Target sequence: MTALKTLLLLTFVCCININAQFDIDKIMTIEFSSSSQEIKNLYQNITWEEKSSERGSSLSYYDWLEPNSLRISFSFNTKNEMTIKSITNGKRNETDAKKVFEQIKALAQNKLGKKFEEKSFFGVDLKIWKSDPRFDVLLTTKDDRASLVIAKKGSLPMI

Starting nanobody sequence: QVQLVESGGGLVQAGGSLRLSCGASGTIFFLLSMGWYRQASGKQRELVASIAFDGSTKYADSVKGRFTISRDNAKNTVYLQMNSLKPEDTAVYYCKADALNEFGVNDYWGQGTQVTVSS

Folding the sequences together gives this model.
């Protein structure tokens, strides 16, 4: 490989990394024991959004799963324990929700397999993966929202 | 984040009917159940009827055969059809929802709607 081709390859890799591509394996491996600060330390060049309510708090950022925007959230209960990691459509409209739903469904099935339970309620189909002892995974969509929810085992007692 | 809005309460003669409705809105990943509770003056709040995401329903013994819980498949809405109303059905009726959102599974309550059954 010529020095010019090597330089172009290195430049291309740097540009890709600057664009903060979505990585489901990174999300899945972040432990529920992680603090907000520990999570922030795993990232570079992220604009974090933080919310609080009487029911808990969340730490969120936007990412890409080309061509679509995603919203990634880490959610903490009132004892500051992380219970939920979630991946949702970044733009809240029905068109983007449908596109993102198909993308995150494909990722979930590739990562977790095709052995899932299905349930329906209020016209919403729910897919549930329960085989991992560390977490349960829920995939759902309704109206303007598609969600892949990774819940700490035991935090969703009716599942 | 999650808001419940009840409607359909009012004054009705014994033997009459009312239909309550409750809509859930806000940021919800999944609704796990919706239902109705009531509180008569000086009494504790009690379950009237509920429907869970697995399709199961529950009714208080005092309303079985007279009240029917149903849902709108296109909306996050439940209805309580109340037939053959009696004075002892007089209460404030509260909608309850158990919802999964970014803060986990929590219960949410409406502000209540008054039902008064006159003899």
């Amino acid at each position: 490989m010529t020095a010019l081709k090597t330089l172009l390859l290195l430049t291309f890799v740097c540009c890709i990394n600057i664009n903060a591509q979505f990585d489901i394996d990174k999300i899945m491996t972040i432990e529920f024991s992680s603090s907000s600060q520990e999570i922030k330390n795993l990232y570079q060049n992220i604009t974090w959004e933080e919310k609080s309510s009487e029911r808990g708090s969340s730490l969120s950022y936007y990412d890409w799963l080309e061509p679509n925007s995603l919203r990634i959230s880490f959610s903490f209960n009132t004892k500051n324990e992380m219970t939920i990691k979630s991946i949702t459509n970044g733009k809240r409209n029905e068109t983007d929700a449908k596109k993102v739903f198909e993308q995150i469904k494909a990722l979930a099935q590739n990562k977790l397999g095709k052995k899932f339970e299905e349930k329906s309620f209020f016209g919403v189909d729910l897919k549930i993966w329960k085989s991992d002892p560390r977490f349960d995974v829920l995939l759902t969509t309704k109206d303007d929202r598609a969600s892949l929810v990774i819940a700490k085992k035991g935090s969703l007692p009716m599942i | 984040q999650v808001q419940l809005v009840e409607s359909g309460g009012g004054l009705v003669q014994a033997g009459g009917s009312l239909r309550l409705s409750c809509g859930a809105s806000g940021t919800i990943f999944f609704l796990l159940s919706m239902g109705w509770y009531r509180q008569a003056s000086g009494k504790q709040r009690e379950l009237v009827a509920s429907i869970a995401f697995d399709g199961s329903t529950k009714y208080a013994d005092s309303v079985k055969g007279r009240f029917t819980i149903s849902r709108d498949n296109a909306k996050n809405t439940v209805y309580l059809q109340m037939n053959s109303l009696k004075p002892e059905d007089t209460a404030v009726y509260y909608c309850k929802a158990d919802a999964l959102n970014e803060f986990g599974v929590n219960d949410y309550w409406g502000q209540g709607t008054q039902v008064t059954v006159s003899s």

The target was a PepSY domain-containing protein from Ignavibacteria, possibly a single domain of it. The site comprised strands bearing nonpolar target residues such as F121, V124, L126 and V149, loops carrying F122, L156 and M158, and a polar stretch from K51 to S58. The starting nanobody laid CDR1, CDR2 and some framework around the first of these regions, while CDR3 reached L156 and the polar stretch.

All structures and effects described here were computed from models of the interface, not measured. Residues are numbered sequentially along each chain, without an antibody numbering scheme. Every substitution was made in the nanobody and compared with the parent sequence, meaning the best design up to that point.

## Trial 1

L32Y, S33T, F53I and N106H spanned all three CDRs. L32 had rested on target M158, S33 had grazed F121, F53 had packed against K119 and F121, and N106 against R55. The set was predicted to weaken binding and was discarded. The nanobody shifted: Y32 found no stable partner, T33 met target R55, I53 moved to I84, and H106 only brushed R145. Binder L31 and M34 both left target F122, a plausible cost that could not be traced to any one substitution.

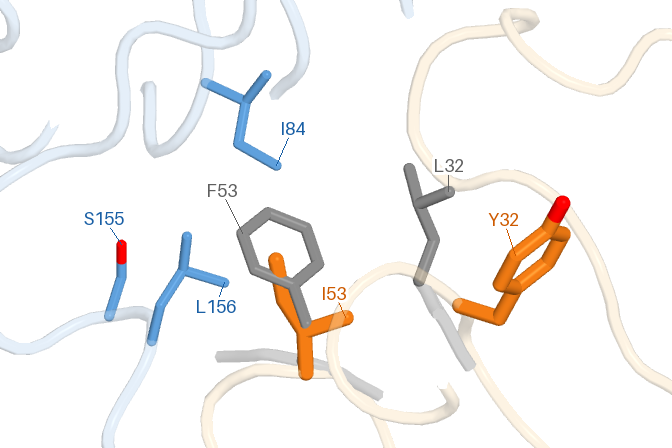
F53I and L32Y near target I84, S155 and L156, with the old binder laid onto the new pose, old side chains in gray, new ones in orange and target residues in blue. Here and below, any dashes link polar atoms that lie close in one sampled model; the text goes by what most predictions agree on, which may be fewer bonds.

## Trial 2

V105N replaced a CDR3 valine that lay against target L156. Predicted binding was essentially unchanged, and the parent sequence was retained. Asparagine kept the same contact, suggesting that this position did not require a nonpolar side chain.

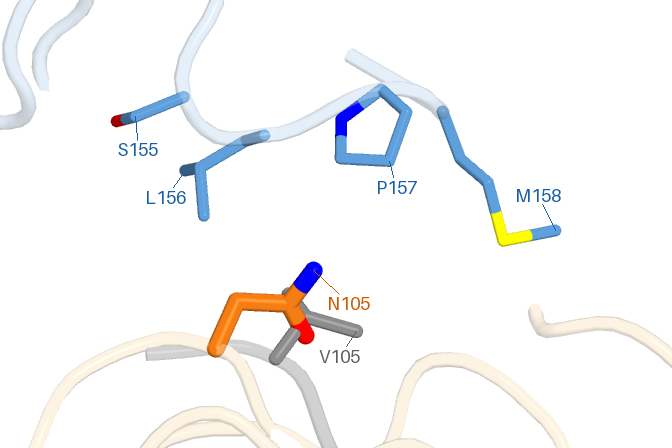
V105N beside target S155, L156, P157 and M158.

## Trial 3

L31F, I51L, L100P and F103K altered four nonpolar contacts. L31 had touched target F122, I51 had touched F121, L100 had touched L156, and F103 had covered S53 and R55 through S57. The predicted effect was strongly negative, and none was kept. No reliable pose emerged, so new contacts could not be assigned. Proline may have distorted CDR3, or lysine may have been repelled by target R55, but neither was tested alone.

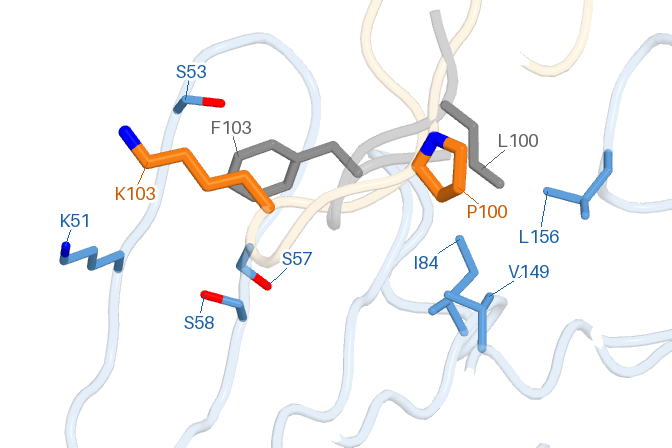
F103K and L100P with target K51, S53, S57, I84 and L156.

## Trial 4

F30S, L31I and L32P in CDR1 were combined with F53I in CDR2. F30 had packed on target F121, V124 and L126, L31 on F122, L32 on M158, and F53 on K119 and F121. This variant was predicted to bind more weakly and was set aside. S30 retained only target L126, while I31 added F121, P32 moved to P157, and I53 added L126. Binder D107 also gained a salt bridge to target R55. Losing the broad nonpolar surface of F30 may have outweighed these gains, although the substitutions were not separated.

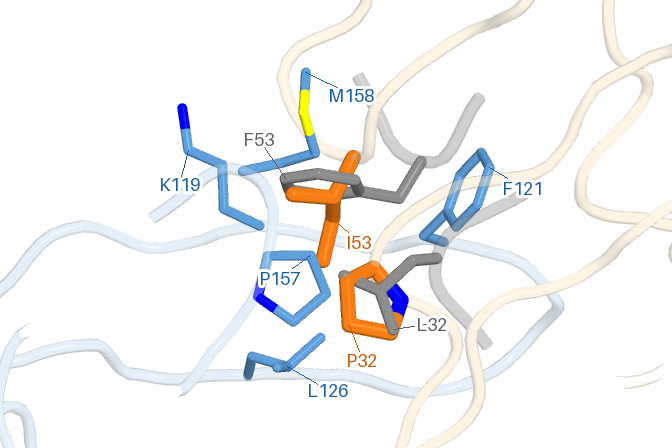
F53I and L32P near target K119, F121, L126, P157 and M158.

## Trial 5

L100F enlarged the CDR3 leucine that touched target L156. It was predicted to strengthen binding, and the variant became the parent sequence. The ring kept L156 and also reached target I84, L138 and V149, so the benefit in this background probably came from covering more nonpolar surface. Elsewhere, binder N73 gained a backbone hydrogen bond with target K142, while E102 lost its salt bridge to target K51.

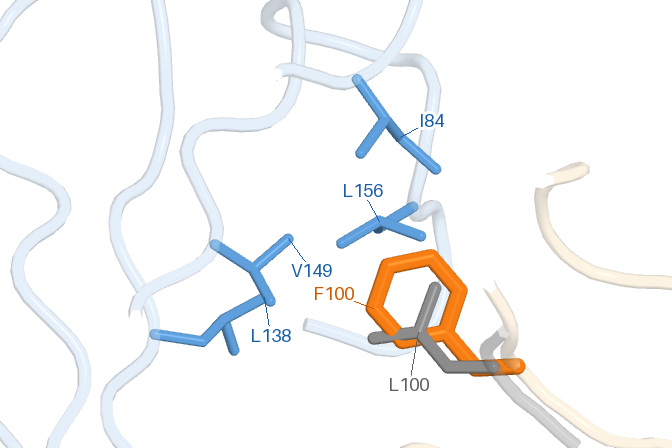
L100F among target I84, L138, V149 and L156.

## Trial 6

N101F placed a ring at the next CDR3 position, where asparagine had only grazed target I84. Binding was predicted to weaken greatly, and the substitution was dropped. F101 made no lasting target contact, the pose moved, and binder F29 and F30 lost target V149 and F121, respectively. The ring may have disturbed the loop without finding a surface of its own.

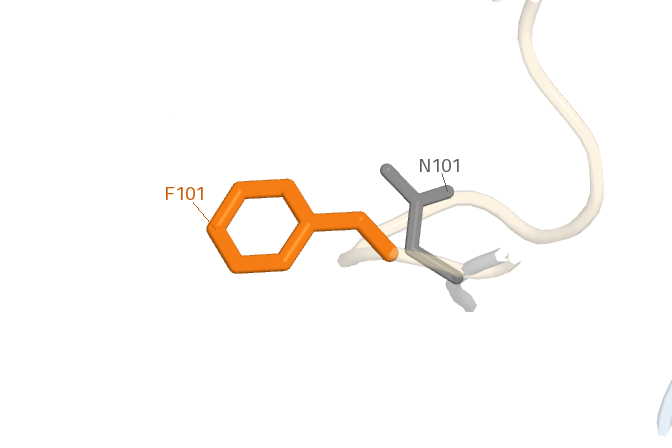
N101F, with no target residue close enough to be drawn.

## Trial 7

S33Y enlarged a CDR1 serine that lay just within reach of target F122. The predicted effect was neutral, so the parent sequence stood. Tyrosine touched F122 just as lightly, suggesting that its extra bulk was accommodated but went unused.

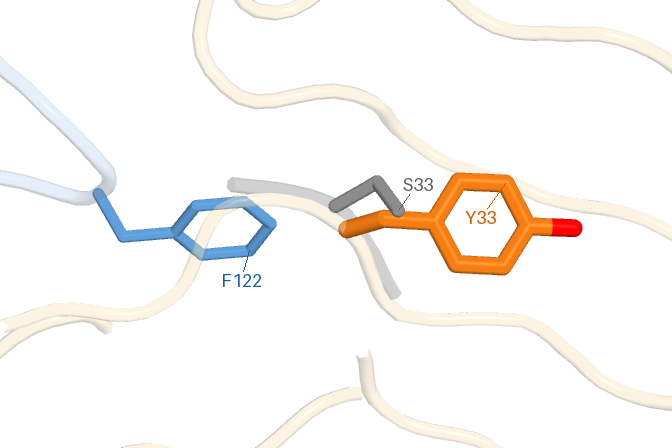
S33Y next to target F122.

## Trial 8

I28F, F53I, V105N and D107S were introduced together. I28 and V105 had been in marginal contact with target R145 and L156, respectively. F53 had packed on F121, F122 and M158, and D107 had made a backbone hydrogen bond with R55. The predicted effect was positive, and all four entered the parent sequence.

I53 now lay on target F121 and I159, and N105 on P157, while F28 and S107 only skimmed R145 and R55. CDR1 also adjusted, bringing F29 to target S86, F30 to I159 and L31 to F121. Better overall packing may explain the gain, but no single substitution could be credited: V105N had been neutral alone, and F53I had appeared in two unfavorable sets.

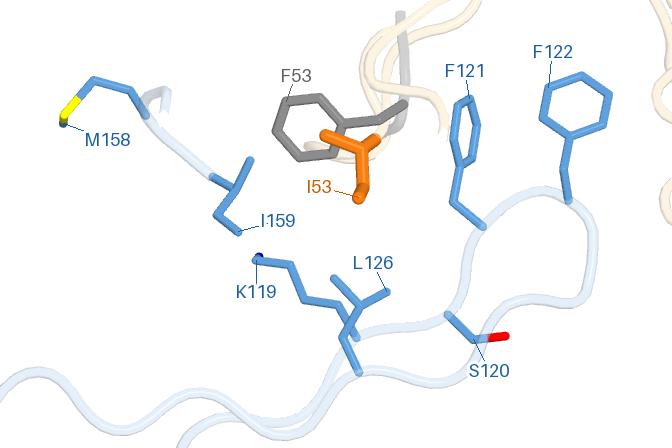
F53I near target F121, F122, L126, M158 and I159.

## Trial 9

S107M lengthened the CDR3 residue that now scarcely reached target R55. The variant was predicted to bind more weakly, and serine stayed. M107 made a backbone hydrogen bond with R55, a type of bond that needs no particular side chain. Meanwhile, binder L31 and I51 lost target F121, and F29 lost R145. These distant losses may have mattered, though the contacts did not reveal their cause.

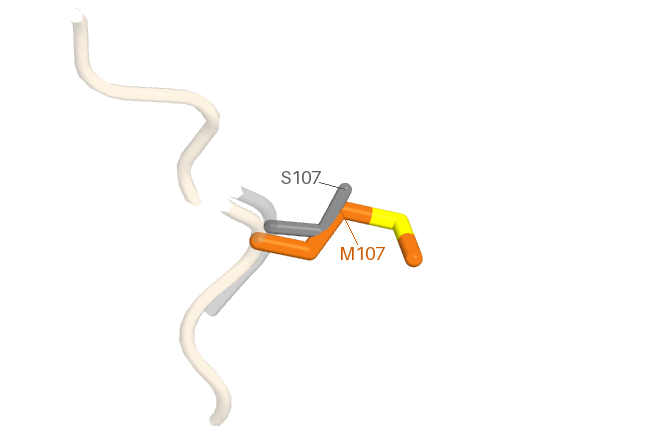
S107M, with no target residue near enough to be shown.

## Trial 10

F28L, F29Y, F30Y and L31P rewrote consecutive CDR1 positions. F28 had brushed target R145, and F29 had packed on S86, R145, S147 and V149. F30 had covered V124, L126, L138 and I159, and L31 had touched F121 and F122. Together they were predicted to weaken binding and were not adopted.

In a shifted pose, Y29 hydrogen-bonded to target D144 and Y30 to S147. L28 reached target F122, and P31 lay on F121, F122 and V124, but binder R71 and N73 lost F122. A hydroxyl gives up bonds to water when buried, so the new hydrogen bonds may have repaid too little for the rearrangement.

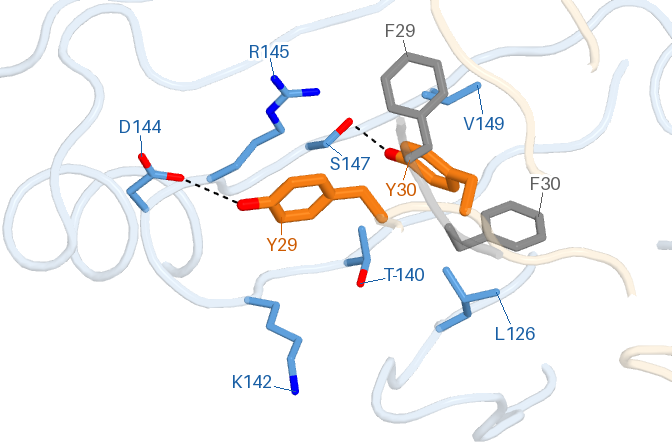
F30Y and F29Y near target L126, K142, D144, R145, S147 and V149.

## Trial 11

L32N in CDR1 accompanied F100P, N101Q and N106I in CDR3. L32 had touched target P157, F100 had packed on I84, L156 and P157, N101 had grazed I84, and N106 had hydrogen-bonded to R55. Much weaker binding was predicted, and the parent sequence was kept. The complex could not be placed with confidence. As in trial 3, proline at position 100 was a suspect, since it restricts the backbone and offers little reach, but other substitutions again accompanied it.

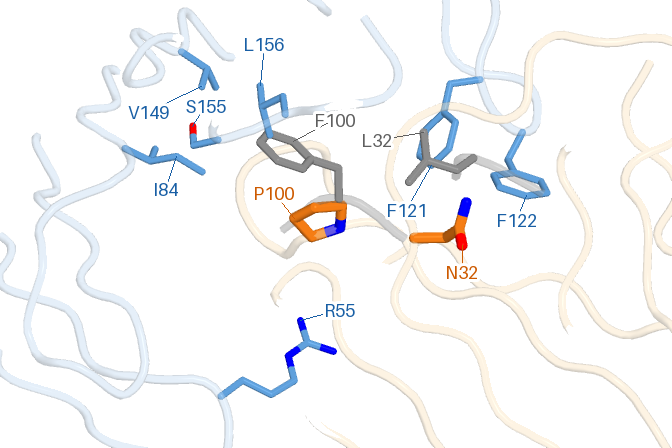
F100P and L32N with target R55, I84, F121, F122 and L156.

## Trial 12

S33K put a positive charge in place of the CDR1 serine, which now lightly touched target F121. Its predicted effect was negative, and it was not carried forward. Lysine had no consistent partner, binder L31 lost target F121 and F122, and M34 lost F122. Because tyrosine had been tolerated here in an earlier parent sequence, charge beside this aromatic patch seemed a likelier problem than size.

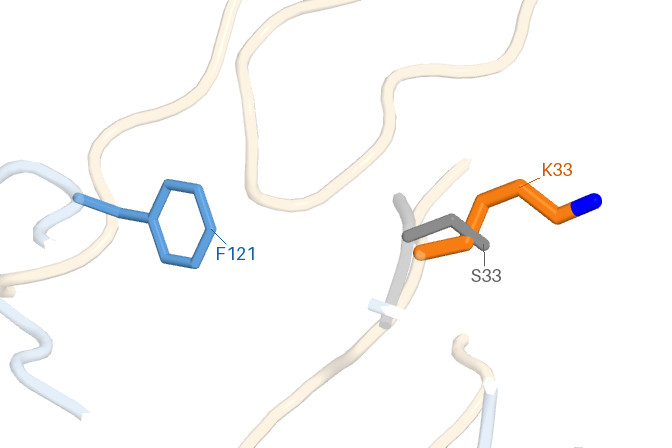
S33K near target F121.

## Trial 13

F103Y added a hydroxyl to the CDR3 ring lying on target R55, G56 and S57. This was predicted to weaken binding, so phenylalanine remained. Tyrosine covered the same residues without gaining a hydrogen bond, while binder L31 and I51 lost target F121 and F29 lost R145. The hydroxyl may have lacked a partner, although the local contacts offered no clear explanation.

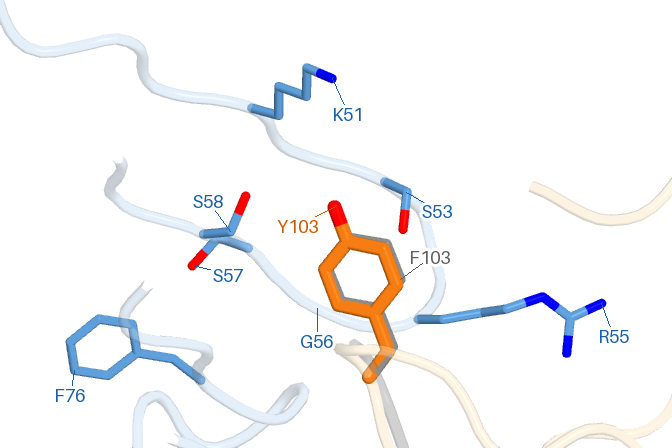
F103Y beside target K51, S53, R55, G56 and S57.

## Trial 14

G104M gave a side chain to a CDR3 glycine that barely reached target I84. The variant was predicted to bind far more weakly and was discarded. Methionine packed on target R55 and G56, but the pose changed, and binder F29, F30 and L32 lost target S86, I159 and P157, respectively. Glycine permits backbone angles that other residues resist, and the loop may have depended on that freedom.

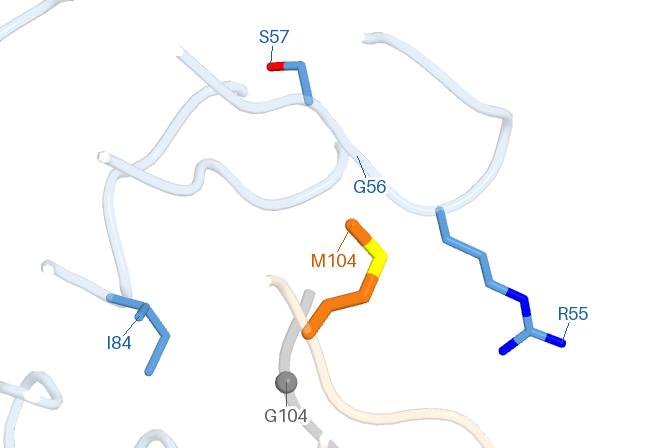
G104M near target R55, G56, S57 and I84.

## Trial 15

T27Y replaced a CDR1 threonine in faint contact with target R145. Binding was predicted to weaken, and threonine was retained. Tyrosine packed against target R92 and R145, as aromatic rings often do with arginine. The added contacts did not explain the result.

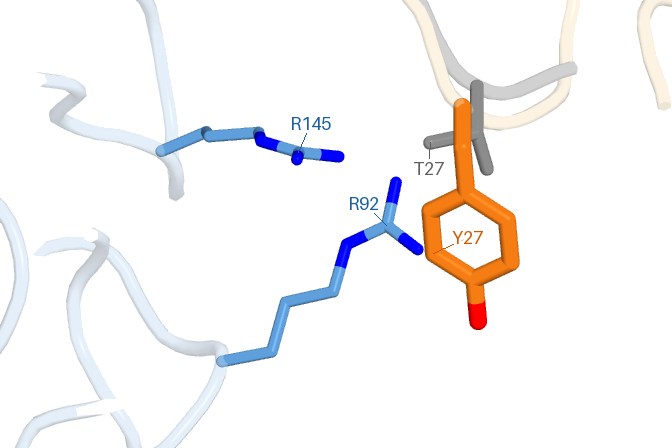
T27Y beside target R92 and R145.

## Trial 16

F100L restored the original CDR3 leucine in place of the ring that touched target I84, L156 and P157. The variant was predicted to bind more tightly and became the parent sequence. Leucine held target I84 and L156, while binder F29 gained target T88, F30 gained T140, and Q1 hydrogen-bonded to S53.

This reversed the preference of trial 5, but the four substitutions of trial 8 had intervened. By then the ring no longer packed on target L138 or V149, so its earlier advantage may have disappeared, allowing a smaller side chain to seat the loops better.

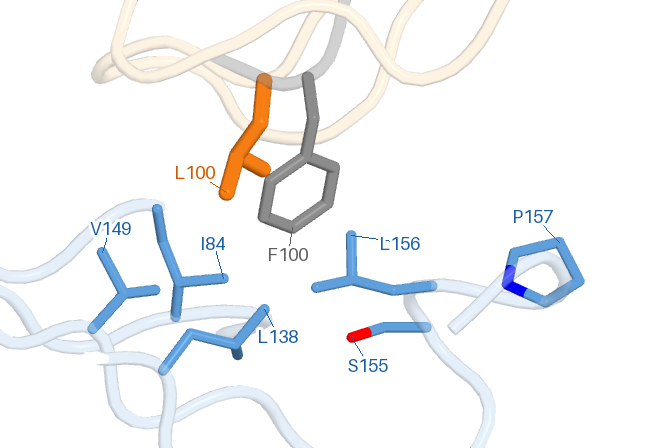
F100L among target I84, L138, V149, L156 and P157.

## What the predictions favored

The best design came from trial 16 and differed from the start by I28F, F53I, V105N and D107S. It was predicted to bind far more tightly than the starting nanobody, with a confidently modelled interface.

Final nanobody sequence: QVQLVESGGGLVQAGGSLRLSCGASGTFFFLLSMGWYRQASGKQRELVASIAIDGSTKYADSVKGRFTISRDNAKNTVYLQMNSLKPEDTAVYYCKADALNEFGNNSYWGQGTQVTVSS

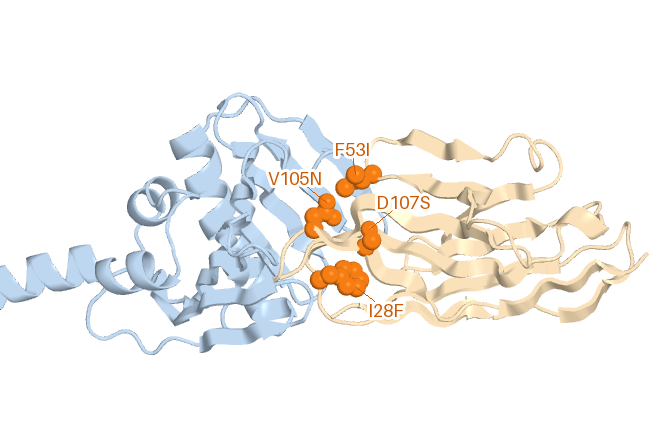
The final complex, with the target in pale blue, the nanobody in pale orange and the side chains that differ from the start as orange spheres.

The predictions favored a broad nonpolar surface against the target's strands. Binder F29 covered target I84, S86, T88, R145, S147 and V149, while F30 covered V124, L126, L138 and T140. Binder L31, M34, I51, I53, R71 and V78 surrounded the target's F121 and F122 rings, and L32 and I53 reached its L156 to I159 loop. Several unfavorable variants loosened the packing around those rings, although these binder positions were never varied singly.

In CDR3, the predictions favored a sizeable nonpolar residue at position 100 against target I84 and L156, with leucine or phenylalanine preferred according to the rest of the sequence. They also favored asparagine at 101, phenylalanine at 103 over the target's K51 to S57 stretch, and glycine at 104. Binder E102, never varied, supplied salt bridges to target K51 and R71 and hydrogen bonds with S58 and the backbone at its contact with S75. Position 105 accepted either valine or asparagine.

The predictions disfavored bulky residues at binder positions 101 and 104, lysine at 33, tyrosine at 27 or 103, and methionine at 107. Proline appeared only in unfavorable combinations. Overall, they favored side chains that preserved the seating of the loops over those that added a local contact at its expense.